Nanobody variants against a Dysgonomonas RelE/ParE family toxin

The target is a type II toxin-antitoxin system RelE/ParE family toxin from Dysgonomonas.

Target sequence: MKVVYHRNVAEYLNELVDILYDKEYFGFKEFAYDYVDWIFEQIELSIHRKVKKQAPRHFEKYSQGLSYVVYKRNSNTSWYVFFLKQEDTYLIFYIGNNHNCAQYF

Starting nanobody, numbered sequentially along the chain: QVKLQESGGGLVQPGESLTLSCAVSVRILYLIAMGWYRQAPGKQREMVASIDTVETTTYLDSVKGRFTVSRDNTKNTVKLQMNSLKPEDTAIYYCNAEQYSSGGTYDYWGQGTQVTVSS

The two are predicted to dock like this:
């Protein structure tokens, strides 16, 4: 299994790291990276076993025909991962949380 | 704050191969592009190879077909495979990474690793 990440993912997750650091939840930016790294770990461990659903039309701006999976981090936070699968490769186009994504479902 | 460290440089004979590796202090998934530059004595630093998040590559014309850049998100490395080395490939090779973040695009550089191809 191979996982490849689109530039959109890097851009969004860097913004999230910056927000988490700027809002003083972490004294060092490294800890913000540790918090965000969790989603990469989940994707690489388990995306092949997750129940996949068709992404709402709003997300076609990233690519046509996207699937998504959801990772629940805690009772208030869920992460949505949008991708295409071709053979044994997952191309991740976008990652968002319920605050970014829920309005479109 | 992103730290890069090259390895794999050395002294080789013409026609031999080397593999350079770049270790990164954050997951390379956070970087929009990575690549290799080189600088020979008395010359300007030049781009040798680059690779983006979806593995699209670009090469200096003089190394096409001989050099291959690759990335491995799981091992968190970027590599430069250098085949059919020539004396003109002698240089210090630097790993470079680009990060897009709030405030713009940032570039990071390693300290460099020497590649010497005997003449």
């Amino acid at each position: 299994m191979k996982v490849v990440y689109h530039r959109n993912v890097a851009e969004y997750l860097n913004e999230l790291v910056d927000i988490l650091y700027d809002k003083e939840y972490f004294g060092f930016k490294e800890f913000a990276y540790d918090y965000v790294d969790w989603i990469f770990e989940q994707i690489e461990l388990s995306i092949h076993r997750k129940v996949k659903k068709q992404a709402p039309r709003h997300f076609e701006k990233y690519s046509q025909g996207l699937s998504y999976v959801v990772y629940k981090r805690n009772s208030n936070t869920s992460w949505y991962v949008f991708f295409l699968k071709q053979e044994d490769t997952y191309l991740i186009f976008y990652i968002g949380n319920n605050h970014n994504c829920a309005q479109y479902f | 704050q992103v730290k890069l460290q090259e390895s794999g440089g050395g002294l080789v004979q013409p026609g031999e191969s080397l593999t350079l590796s770049c270790a990164v202090s954050v997951r390379i998934l956070y970087l929009i592009a990575m690549g290799w530059y080189r600088q020979a004595p008395g010359k300007q630093r030049e781009m040798v190879a680059s690779i983006d998040t979806v593995e699209t590559t670009t090469y200096l014309d003089s190394v096409k077909g001989r050099f291959t850049v690759s990335r491995d998100n799981t091992k968190n490395t970027v590599k430069l495979q250098m085949n059919s080395l020539k004396p003109e490939d002698t240089a210090i090779y630097y790993c470079n990474a680009e990060q897009y973040s709030s405030g713009g695009t940032y570039d990071y550089w390693g300290q460099g690793t020497q590649v010497t191809v005997s003449s």

All structures and binding effects reported here are computed predictions, and none has been measured.

The first variant is Y30R/Y100N. Binder Tyr30, in CDR1, lies against target Leu13, Asn14, Tyr33, Val36 and Phe40, and hydrogen-bonds to Asp37 and, through its backbone, to Asn14. Binder Tyr100, in CDR3, touches target Glu11 and also makes a backbone hydrogen bond to Asn14. Benchmarked against the starting design, the variant ranks far lower for predicted binding. It cannot be placed reliably on the target. Losing both aromatic rings probably removes much of the contact surface, though the two effects cannot be separated. The starting design remains the incumbent, the best so far.

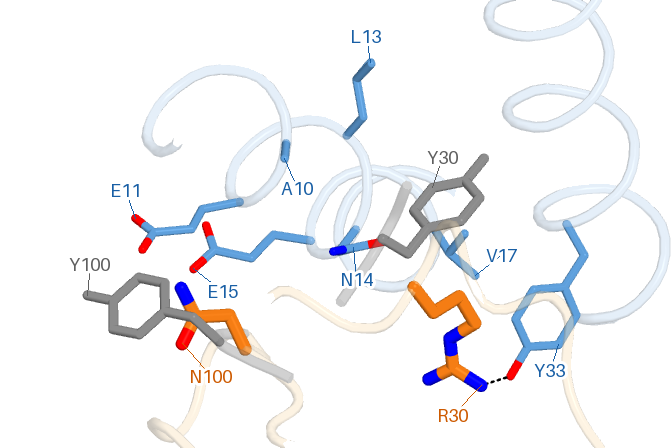
Y30R/Y100N near target Glu11, Leu13, Asn14 and Tyr33, with old side chains in gray, new ones in orange and target residues in blue. The close-ups each come from a single predicted structure, whose polar contacts are dashed; the description keeps to bonds found in a majority of the models.

Next is L29I, in CDR1, where binder Leu29 rests against target Tyr5 and Phe40. Swapped into the incumbent, the change boosts predicted binding. Ile29 keeps the same partners, while contact with target Phe40 is gained by binder framework residue Asn73 and lost by binder Tyr30. Branching nearer the backbone may seat the loop better on this aromatic patch without giving up hydrophobic character. L29I is carried forward.

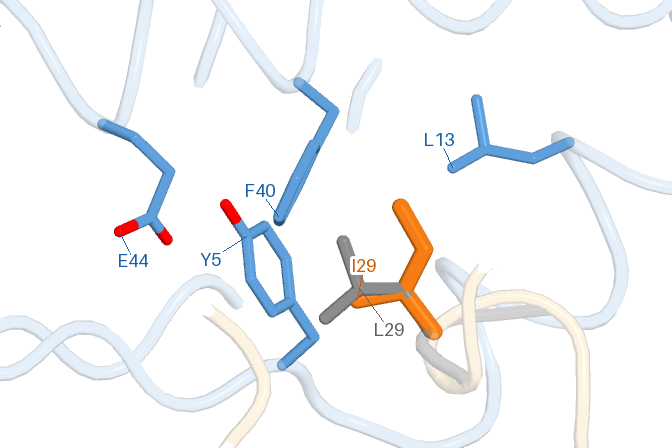
L29I beside target Tyr5, Leu13, Phe40 and Glu44.

R27H/I32F alters two CDR1 residues. Binder Arg27 lies along target Asp37 and Phe40 and forms salt bridges with Asp37 and Glu41, while binder Ile32 touches target Arg7. Engineered into the incumbent, the pair greatly loosens modelled binding and is dropped. No dependable bound structure emerges. Histidine is shorter than arginine and mostly neutral, and phenylalanine may crowd target Arg7, so either edit could be responsible.

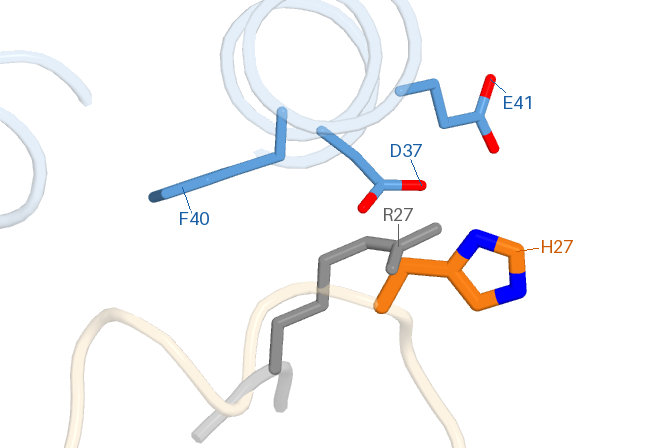
R27H with target Asp37, Phe40 and Glu41.

Y30R/I32L replaces binder Tyr30, which sits among target Leu13, Asn14, Tyr33 and Val36 and bonds to Asp37, along with binder Ile32 beside target Arg7. Following these edits, the target is expected to be bound far worse than by the incumbent. The variant's placement is uncertain, and neither edit is kept. Arginine at position 30 is common to this and the first variant, which suggests that a flexible, charged chain substitutes poorly for the ring.

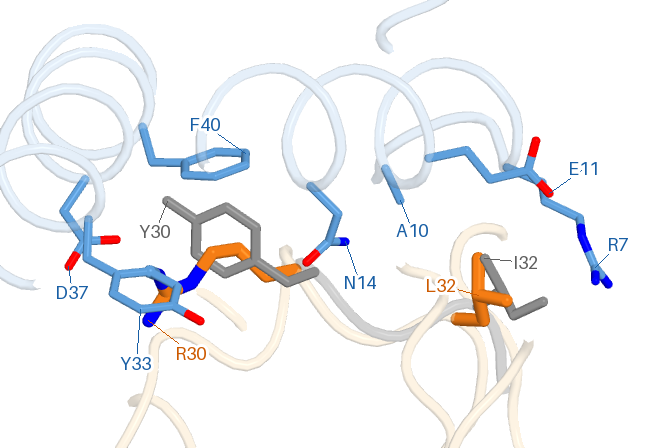
Y30R/I32L among target Arg7, Asn14, Tyr33 and Asp37.

I29W/Y30R changes binder Ile29, which contacts target Tyr5 and Phe40, together with the neighbouring tyrosine that reaches target Asp37. The model suggests that the combination severely hinders recognition of the target, and the incumbent stands. There is no trustworthy structure from which to read contacts. Arginine is again a suspect, but tryptophan could also overfill the space occupied by isoleucine.

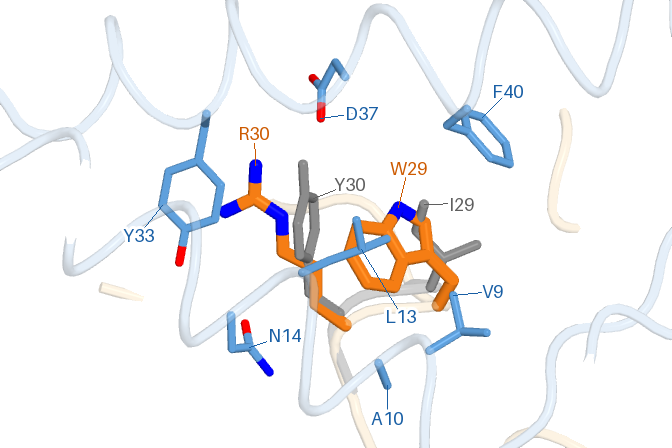
I29W/Y30R laid onto the earlier design's pose, near target Leu13, Asn14, Tyr33, Asp37 and Phe40.

Y30I/V54I puts isoleucine in place of binder Tyr30, against the target helices, and binder Val54, a CDR2 residue touching target Val4 and His6. Benchmarked against the incumbent, the variant ranks far lower for computed binding and is set aside. Its binding geometry is unresolved. Y30I removes both a flat ring and a polar group, making it a likelier cause than the small extension at position 54, though neither edit is isolated.

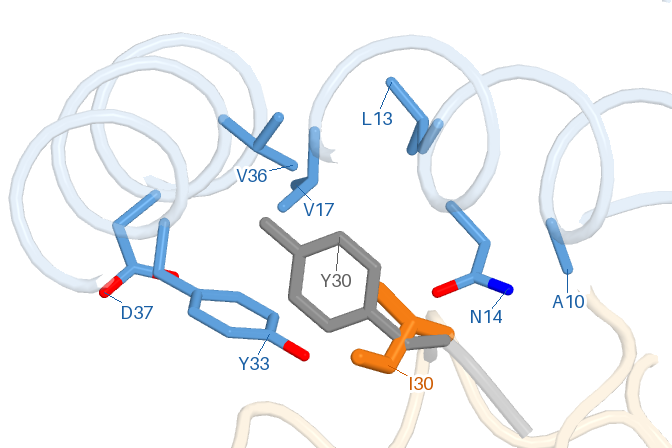
Y30I with target Leu13, Asn14, Tyr33, Val36 and Asp37.

Y30W alone enlarges the binder ring that meets target Leu13, Asn14, Tyr33 and Val36. Swapped into the incumbent, it sharply impairs predicted binding, and tyrosine stays. The model finds no convincing arrangement of the complex. An aromatic side chain is evidently not sufficient. The fused rings may be too broad for the site, or may hold their NH where it cannot reach target Asp37.

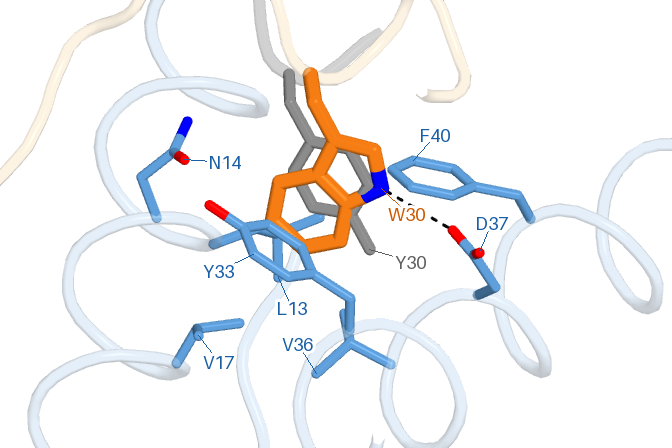
Y30W amid target Leu13, Val17, Tyr33, Asp37 and Phe40.

Y30L exchanges the same tyrosine, with its hydrophobic contacts and its bond to target Asp37, for an aliphatic side chain. Engineered into the incumbent, the edit loosens modelled binding by a wide margin and is discarded. The new contacts cannot be assigned with confidence. Leucine is chemically compatible with target Leu13 and Val36, so the loss probably reflects its different shape, its lack of a polar tip, or both.

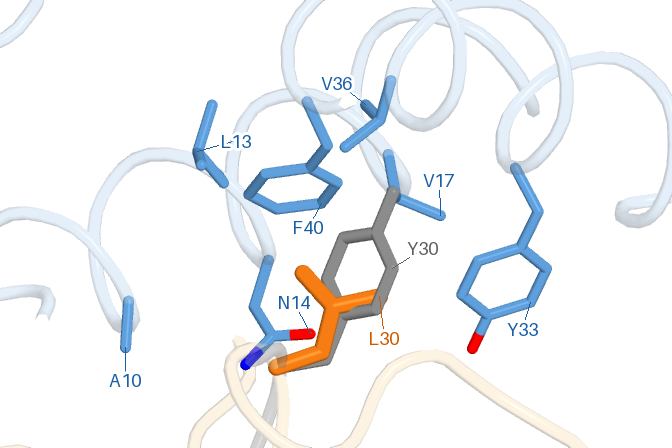
Y30L near target Leu13, Val17, Tyr33 and Val36.

Y30V/I32V shortens both the binder residue spanning target Leu13 and Asp37 and the one touching target Arg7. Following these edits, the target is predicted to be bound far more weakly than by the incumbent, which is retained. The complex has no well-defined arrangement. Two smaller side chains plausibly leave gaps under CDR1, and valine cannot replace the hydrogen bond to target Asp37.

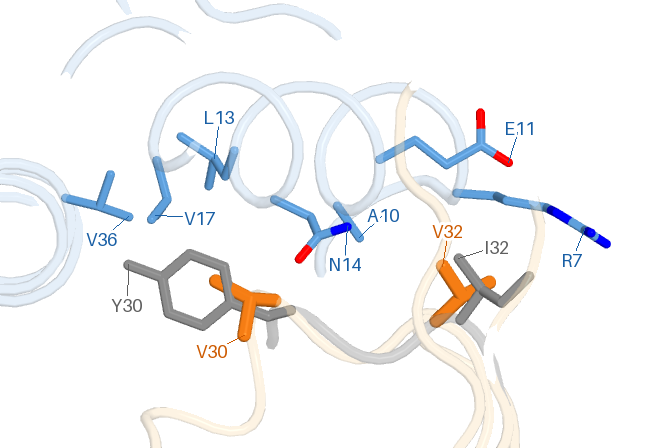
Y30V/I32V beside target Arg7, Leu13, Asn14 and Val36.

Y30F removes only the hydroxyl of binder Tyr30, the group that bonds to target Asp37. The model suggests that this strongly hinders recognition, so it is not adopted. Phe30 still contacts target Leu13, Asn14 and Val36, keeps the backbone bond to Asn14 and adds Val17, while binder Ile29 gains target Leu13. The bond to target Asp37 and the contact with Tyr33 disappear. Extra hydrophobic contact apparently cannot make up for the missing polar anchor.

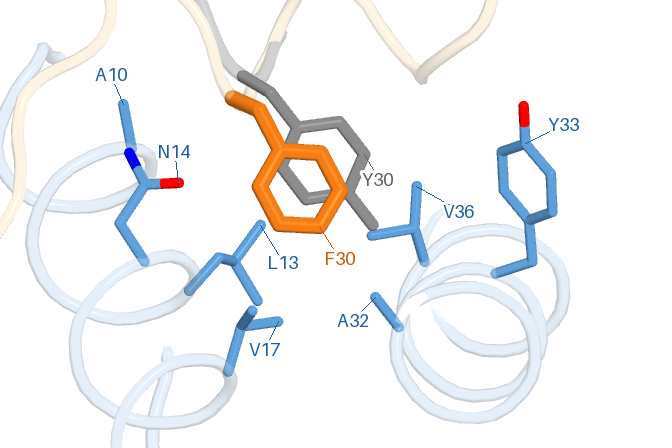
Y30F with target Leu13, Asn14, Val17, Tyr33 and Val36.

Y100H/S101T lies in CDR3. Binder Tyr100 touches target Glu11 and bonds through its backbone to Asn14, and binder Ser101 hydrogen-bonds to target Asp18. Benchmarked against the incumbent, the variant ranks higher for predicted binding. His100 keeps the backbone bond but no longer lies against Glu11, and Thr101 only grazes target Asn14 and Asp18. Binder Val54 also loses target His6. These contacts do not explain the gain, and neither edit can be credited alone. Both are carried forward.

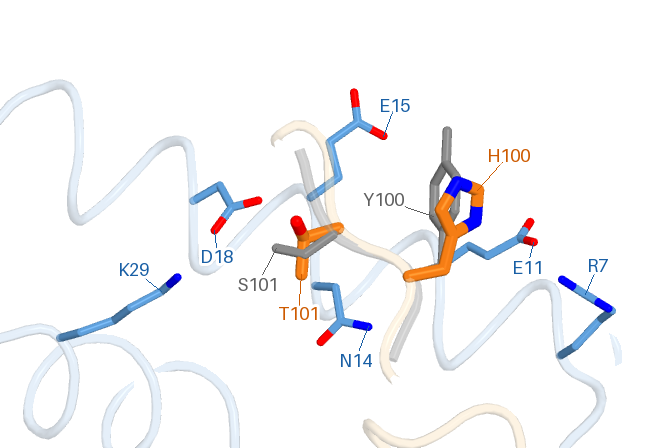
Y100H/S101T near target Arg7, Glu11, Asn14 and Asp18.

V54Y enlarges binder Val54, which now rests on target Val4 in a strand. Swapped into the incumbent, the change impairs computed binding and is left out. Tyr54 reaches target Val4 and Leu91. New contacts also join binder Tyr30 to target Val17, binder Glu55 to target Lys2, and the backbones of binder Thr53 and target Tyr5. However, Thr53 loses its hydrogen bond and packing with target Arg7, and binder Thr74 loses its bond to target Glu44. The ring may shift the binder enough to cost more than it adds.

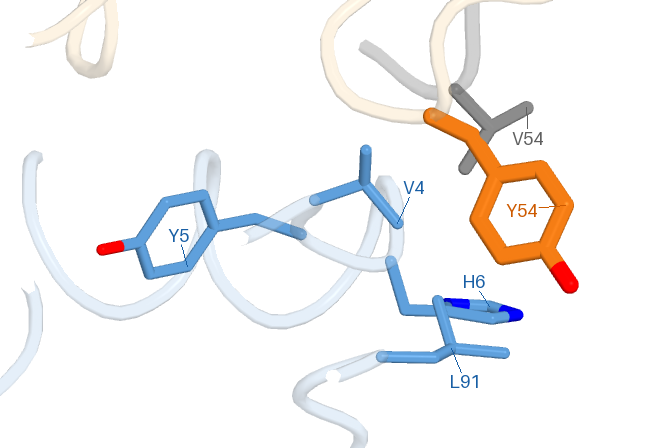
V54Y beside target Val4, Tyr5, His6 and Leu91.

I29L/T53N restores leucine against target Tyr5 and Phe40 and replaces binder Thr53, which bonds to the backbone of target Tyr5 and Arg7 and leans on Arg7. Engineered into the incumbent, the pair greatly loosens predicted binding and is not kept. Leu29 has the same partners, and Asn53 loses only the bond to the Arg7 backbone. Undoing the favorable L29I edit probably explains part of the drop, and the missing bond may add to it.

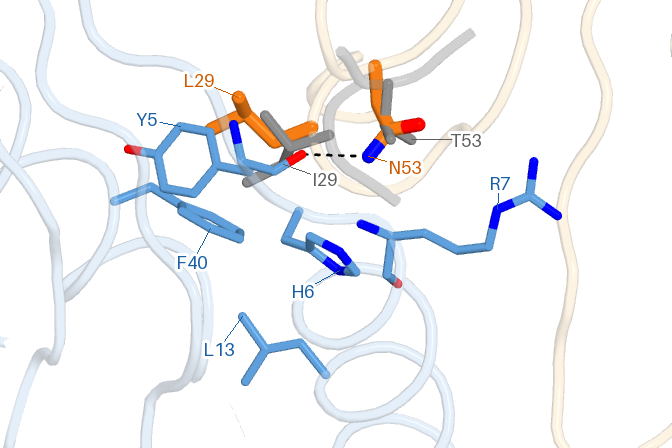
I29L/T53N with target Tyr5, His6, Arg7 and Phe40.

I32W puts tryptophan where binder Ile32 meets target Arg7. Following this edit, the target is expected to be bound far worse than by the incumbent, so isoleucine remains. The variant has no reliable position on the target. The likely problem is too little room for a bulky ring, which would also fit the earlier variant containing I32F.

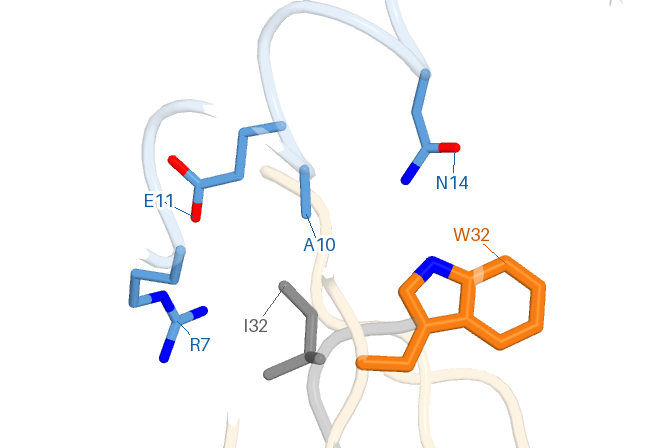
I32W laid onto the earlier design's pose, beside target Arg7, Ala10, Glu11 and Asn14.

I32L/G103N changes that same neighbour of target Arg7 and binder Gly103, a CDR3 residue in marginal contact with target Asp18. The model suggests that the pair leaves recognition about the same, and the incumbent is unchanged. Leu32 still meets Arg7, and Asn103 remains at the fringe of Asp18. Unless the effects cancel, both edits are tolerated, which points toward Y30R as the main liability in Y30R/I32L.

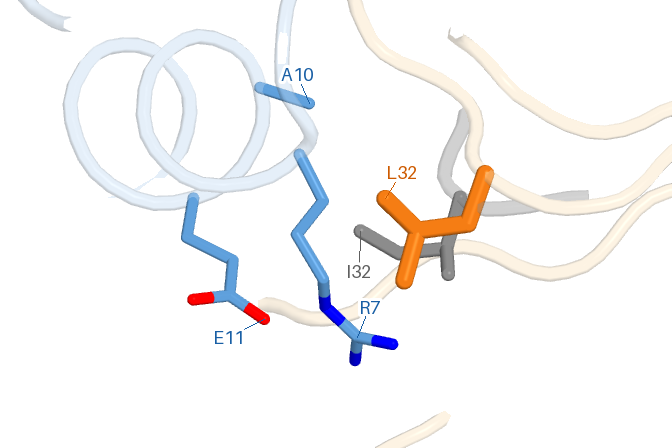
I32L near target Arg7, Ala10 and Glu11.

Y30Q substitutes an amide for the binder ring that lies against target Leu13, Asn14, Tyr33 and Val36 and bonds to Asp37. Benchmarked against the incumbent, the variant ranks far lower for modelled binding and is dropped. Its bound structure is too uncertain to interpret. Glutamine can donate hydrogen bonds, but its flexible chain may neither hold the donor in place nor fill the site as a ring does.

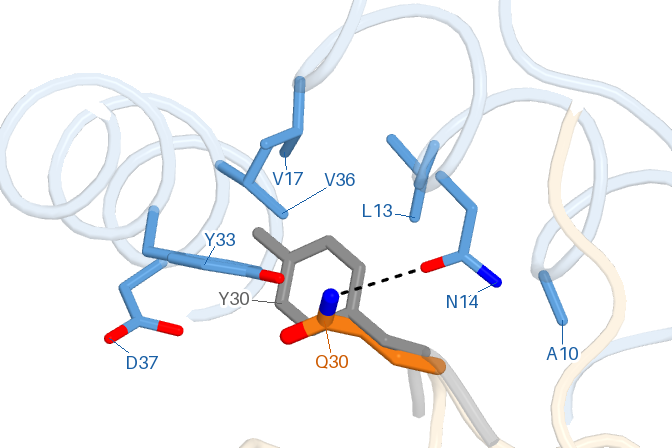
Y30Q among target Leu13, Asn14, Tyr33, Val36 and Asp37.

Q99S shortens binder Gln99, a CDR3 residue that lies against target Asn14 and hydrogen-bonds to Asn14 and Tyr33. Swapped into the incumbent, it impairs predicted binding, and glutamine stays. Ser99 scarcely reaches Asn14, and the bonds from binder His100 to target Asn14 and from binder Ser102 to target Asp18 are lost. Instead, His100 touches target Glu11, the Ser102 backbone bonds to target Glu15, and binder Tyr30 gains target Val17. Glutamine's reach seems to keep the rest of CDR3 aligned with its partners.

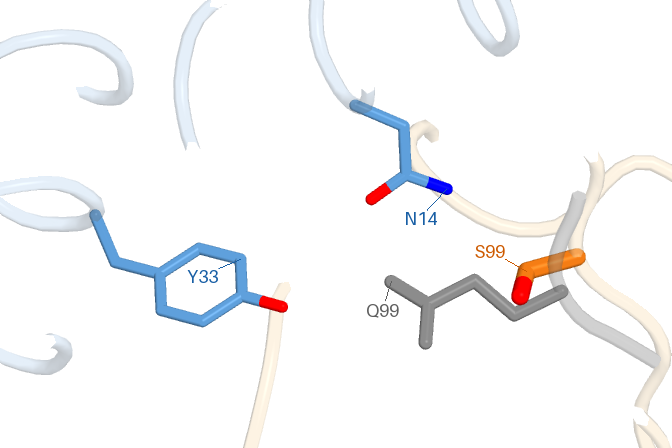
Q99S with target Asn14 and Tyr33.

I32E introduces a negative charge where binder Ile32 contacts target Arg7. Engineered into the incumbent, the edit severely loosens computed binding and is discarded. Glu32 forms no salt bridge with Arg7. It touches target Ala10 and is modelled bonding to the backbone of target Glu11, close to that residue's own negative charge. Binder Thr53 stops leaning on Arg7, while binder Val54 regains target His6. Charge repulsion and the loss of a hydrophobic partner for Arg7 probably outweigh the new contacts.

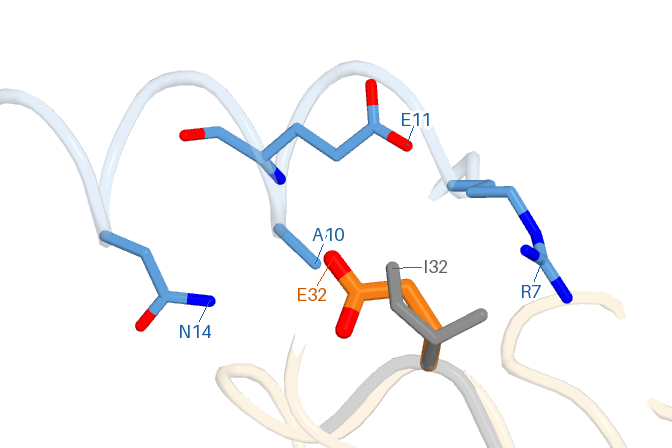
I32E beside target Arg7, Ala10, Glu11 and Asn14.

Y30H places an imidazole where binder Tyr30 contacts target Leu13, Asn14, Tyr33 and Val36 and bonds to Asp37. Following this edit, the target is predicted to be bound better than by the incumbent. His30 lies against target Leu13, Tyr33 and Asp37 and gives up Val36. It keeps the bond to Asp37 and the backbone bond to Asn14, and adds a side-chain bond to Asn14. Like tyrosine, histidine combines a single flat ring with hydrogen bonding, which may be what the other replacements lack. Y30H is carried forward.

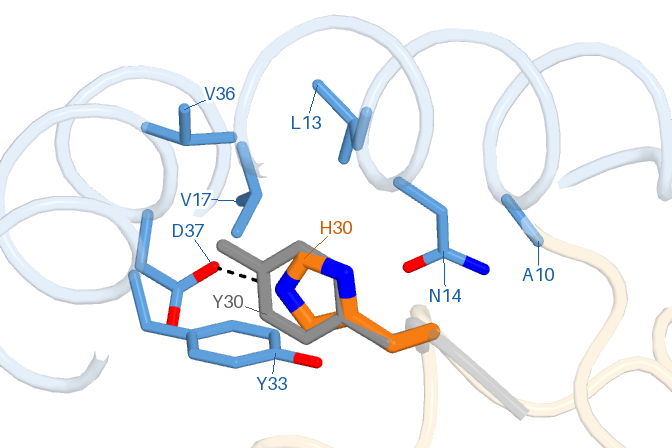
Y30H amid target Leu13, Asn14, Tyr33, Val36 and Asp37.

The best design overall is L29I/Y30H/Y100H/S101T. Its predicted binding is far better than that of the starting nanobody, and its interface is modelled with confidence.

Final sequence: QVKLQESGGGLVQPGESLTLSCAVSVRIIHLIAMGWYRQAPGKQREMVASIDTVETTTYLDSVKGRFTVSRDNTKNTVKLQMNSLKPEDTAIYYCNAEQHTSGGTYDYWGQGTQVTVSS

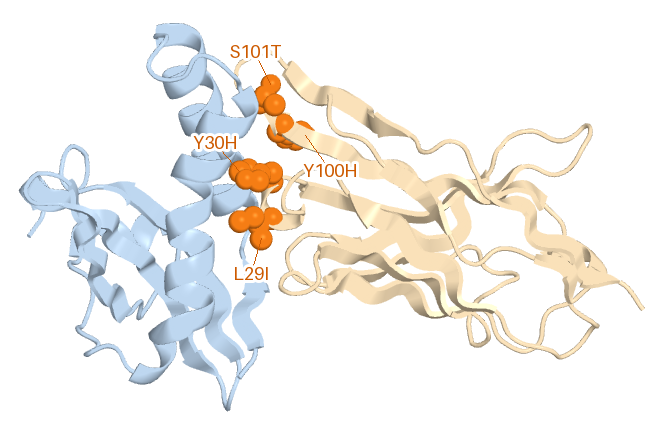
The whole final complex, with the target in pale blue, the binder in pale orange and side chains that differ from the start as orange spheres.

Against this target, the predictions favor a compact, hydrogen-bonding ring at binder position 30, able to lie against target Leu13 and Tyr33 while reaching Asp37. Histidine does best, followed by tyrosine. Around it they favor medium-sized aliphatic residues: isoleucine over leucine at position 29, against target Tyr5, Leu13 and Phe40, and isoleucine or probably leucine at position 32, against target Arg7. Binder Val26 covers target Tyr33, and binder Arg27 covers target Asp37 and Phe40, although its salt bridges are absent from the final model and it is never edited alone.

Elsewhere the predictions favor keeping the polar network. Binder Thr53 bonds to the backbone of target Tyr5 and Arg7, with a small hydrophobic residue beside it at position 54. Binder Gln99 links target Asn14 and Tyr33, and binder Ser102 holds target Asp18. Histidine and threonine are favored as a pair at positions 100 and 101, and in the final model His100 bonds to target Arg7, Glu11 and Asn14. Binder Glu55, Asn73 and Thr74 meet target Lys2, Phe40 and Glu44 respectively, though their importance is untested.

The changes to avoid, on these predictions, are nonpolar, flexible or oversized side chains at position 30, bulk or negative charge at 32, a large ring at 54 and a short side chain at 99. Added contacts do not improve predicted binding in the variants that lose the hydrogen bonds made by binder positions 30, 53 or 99.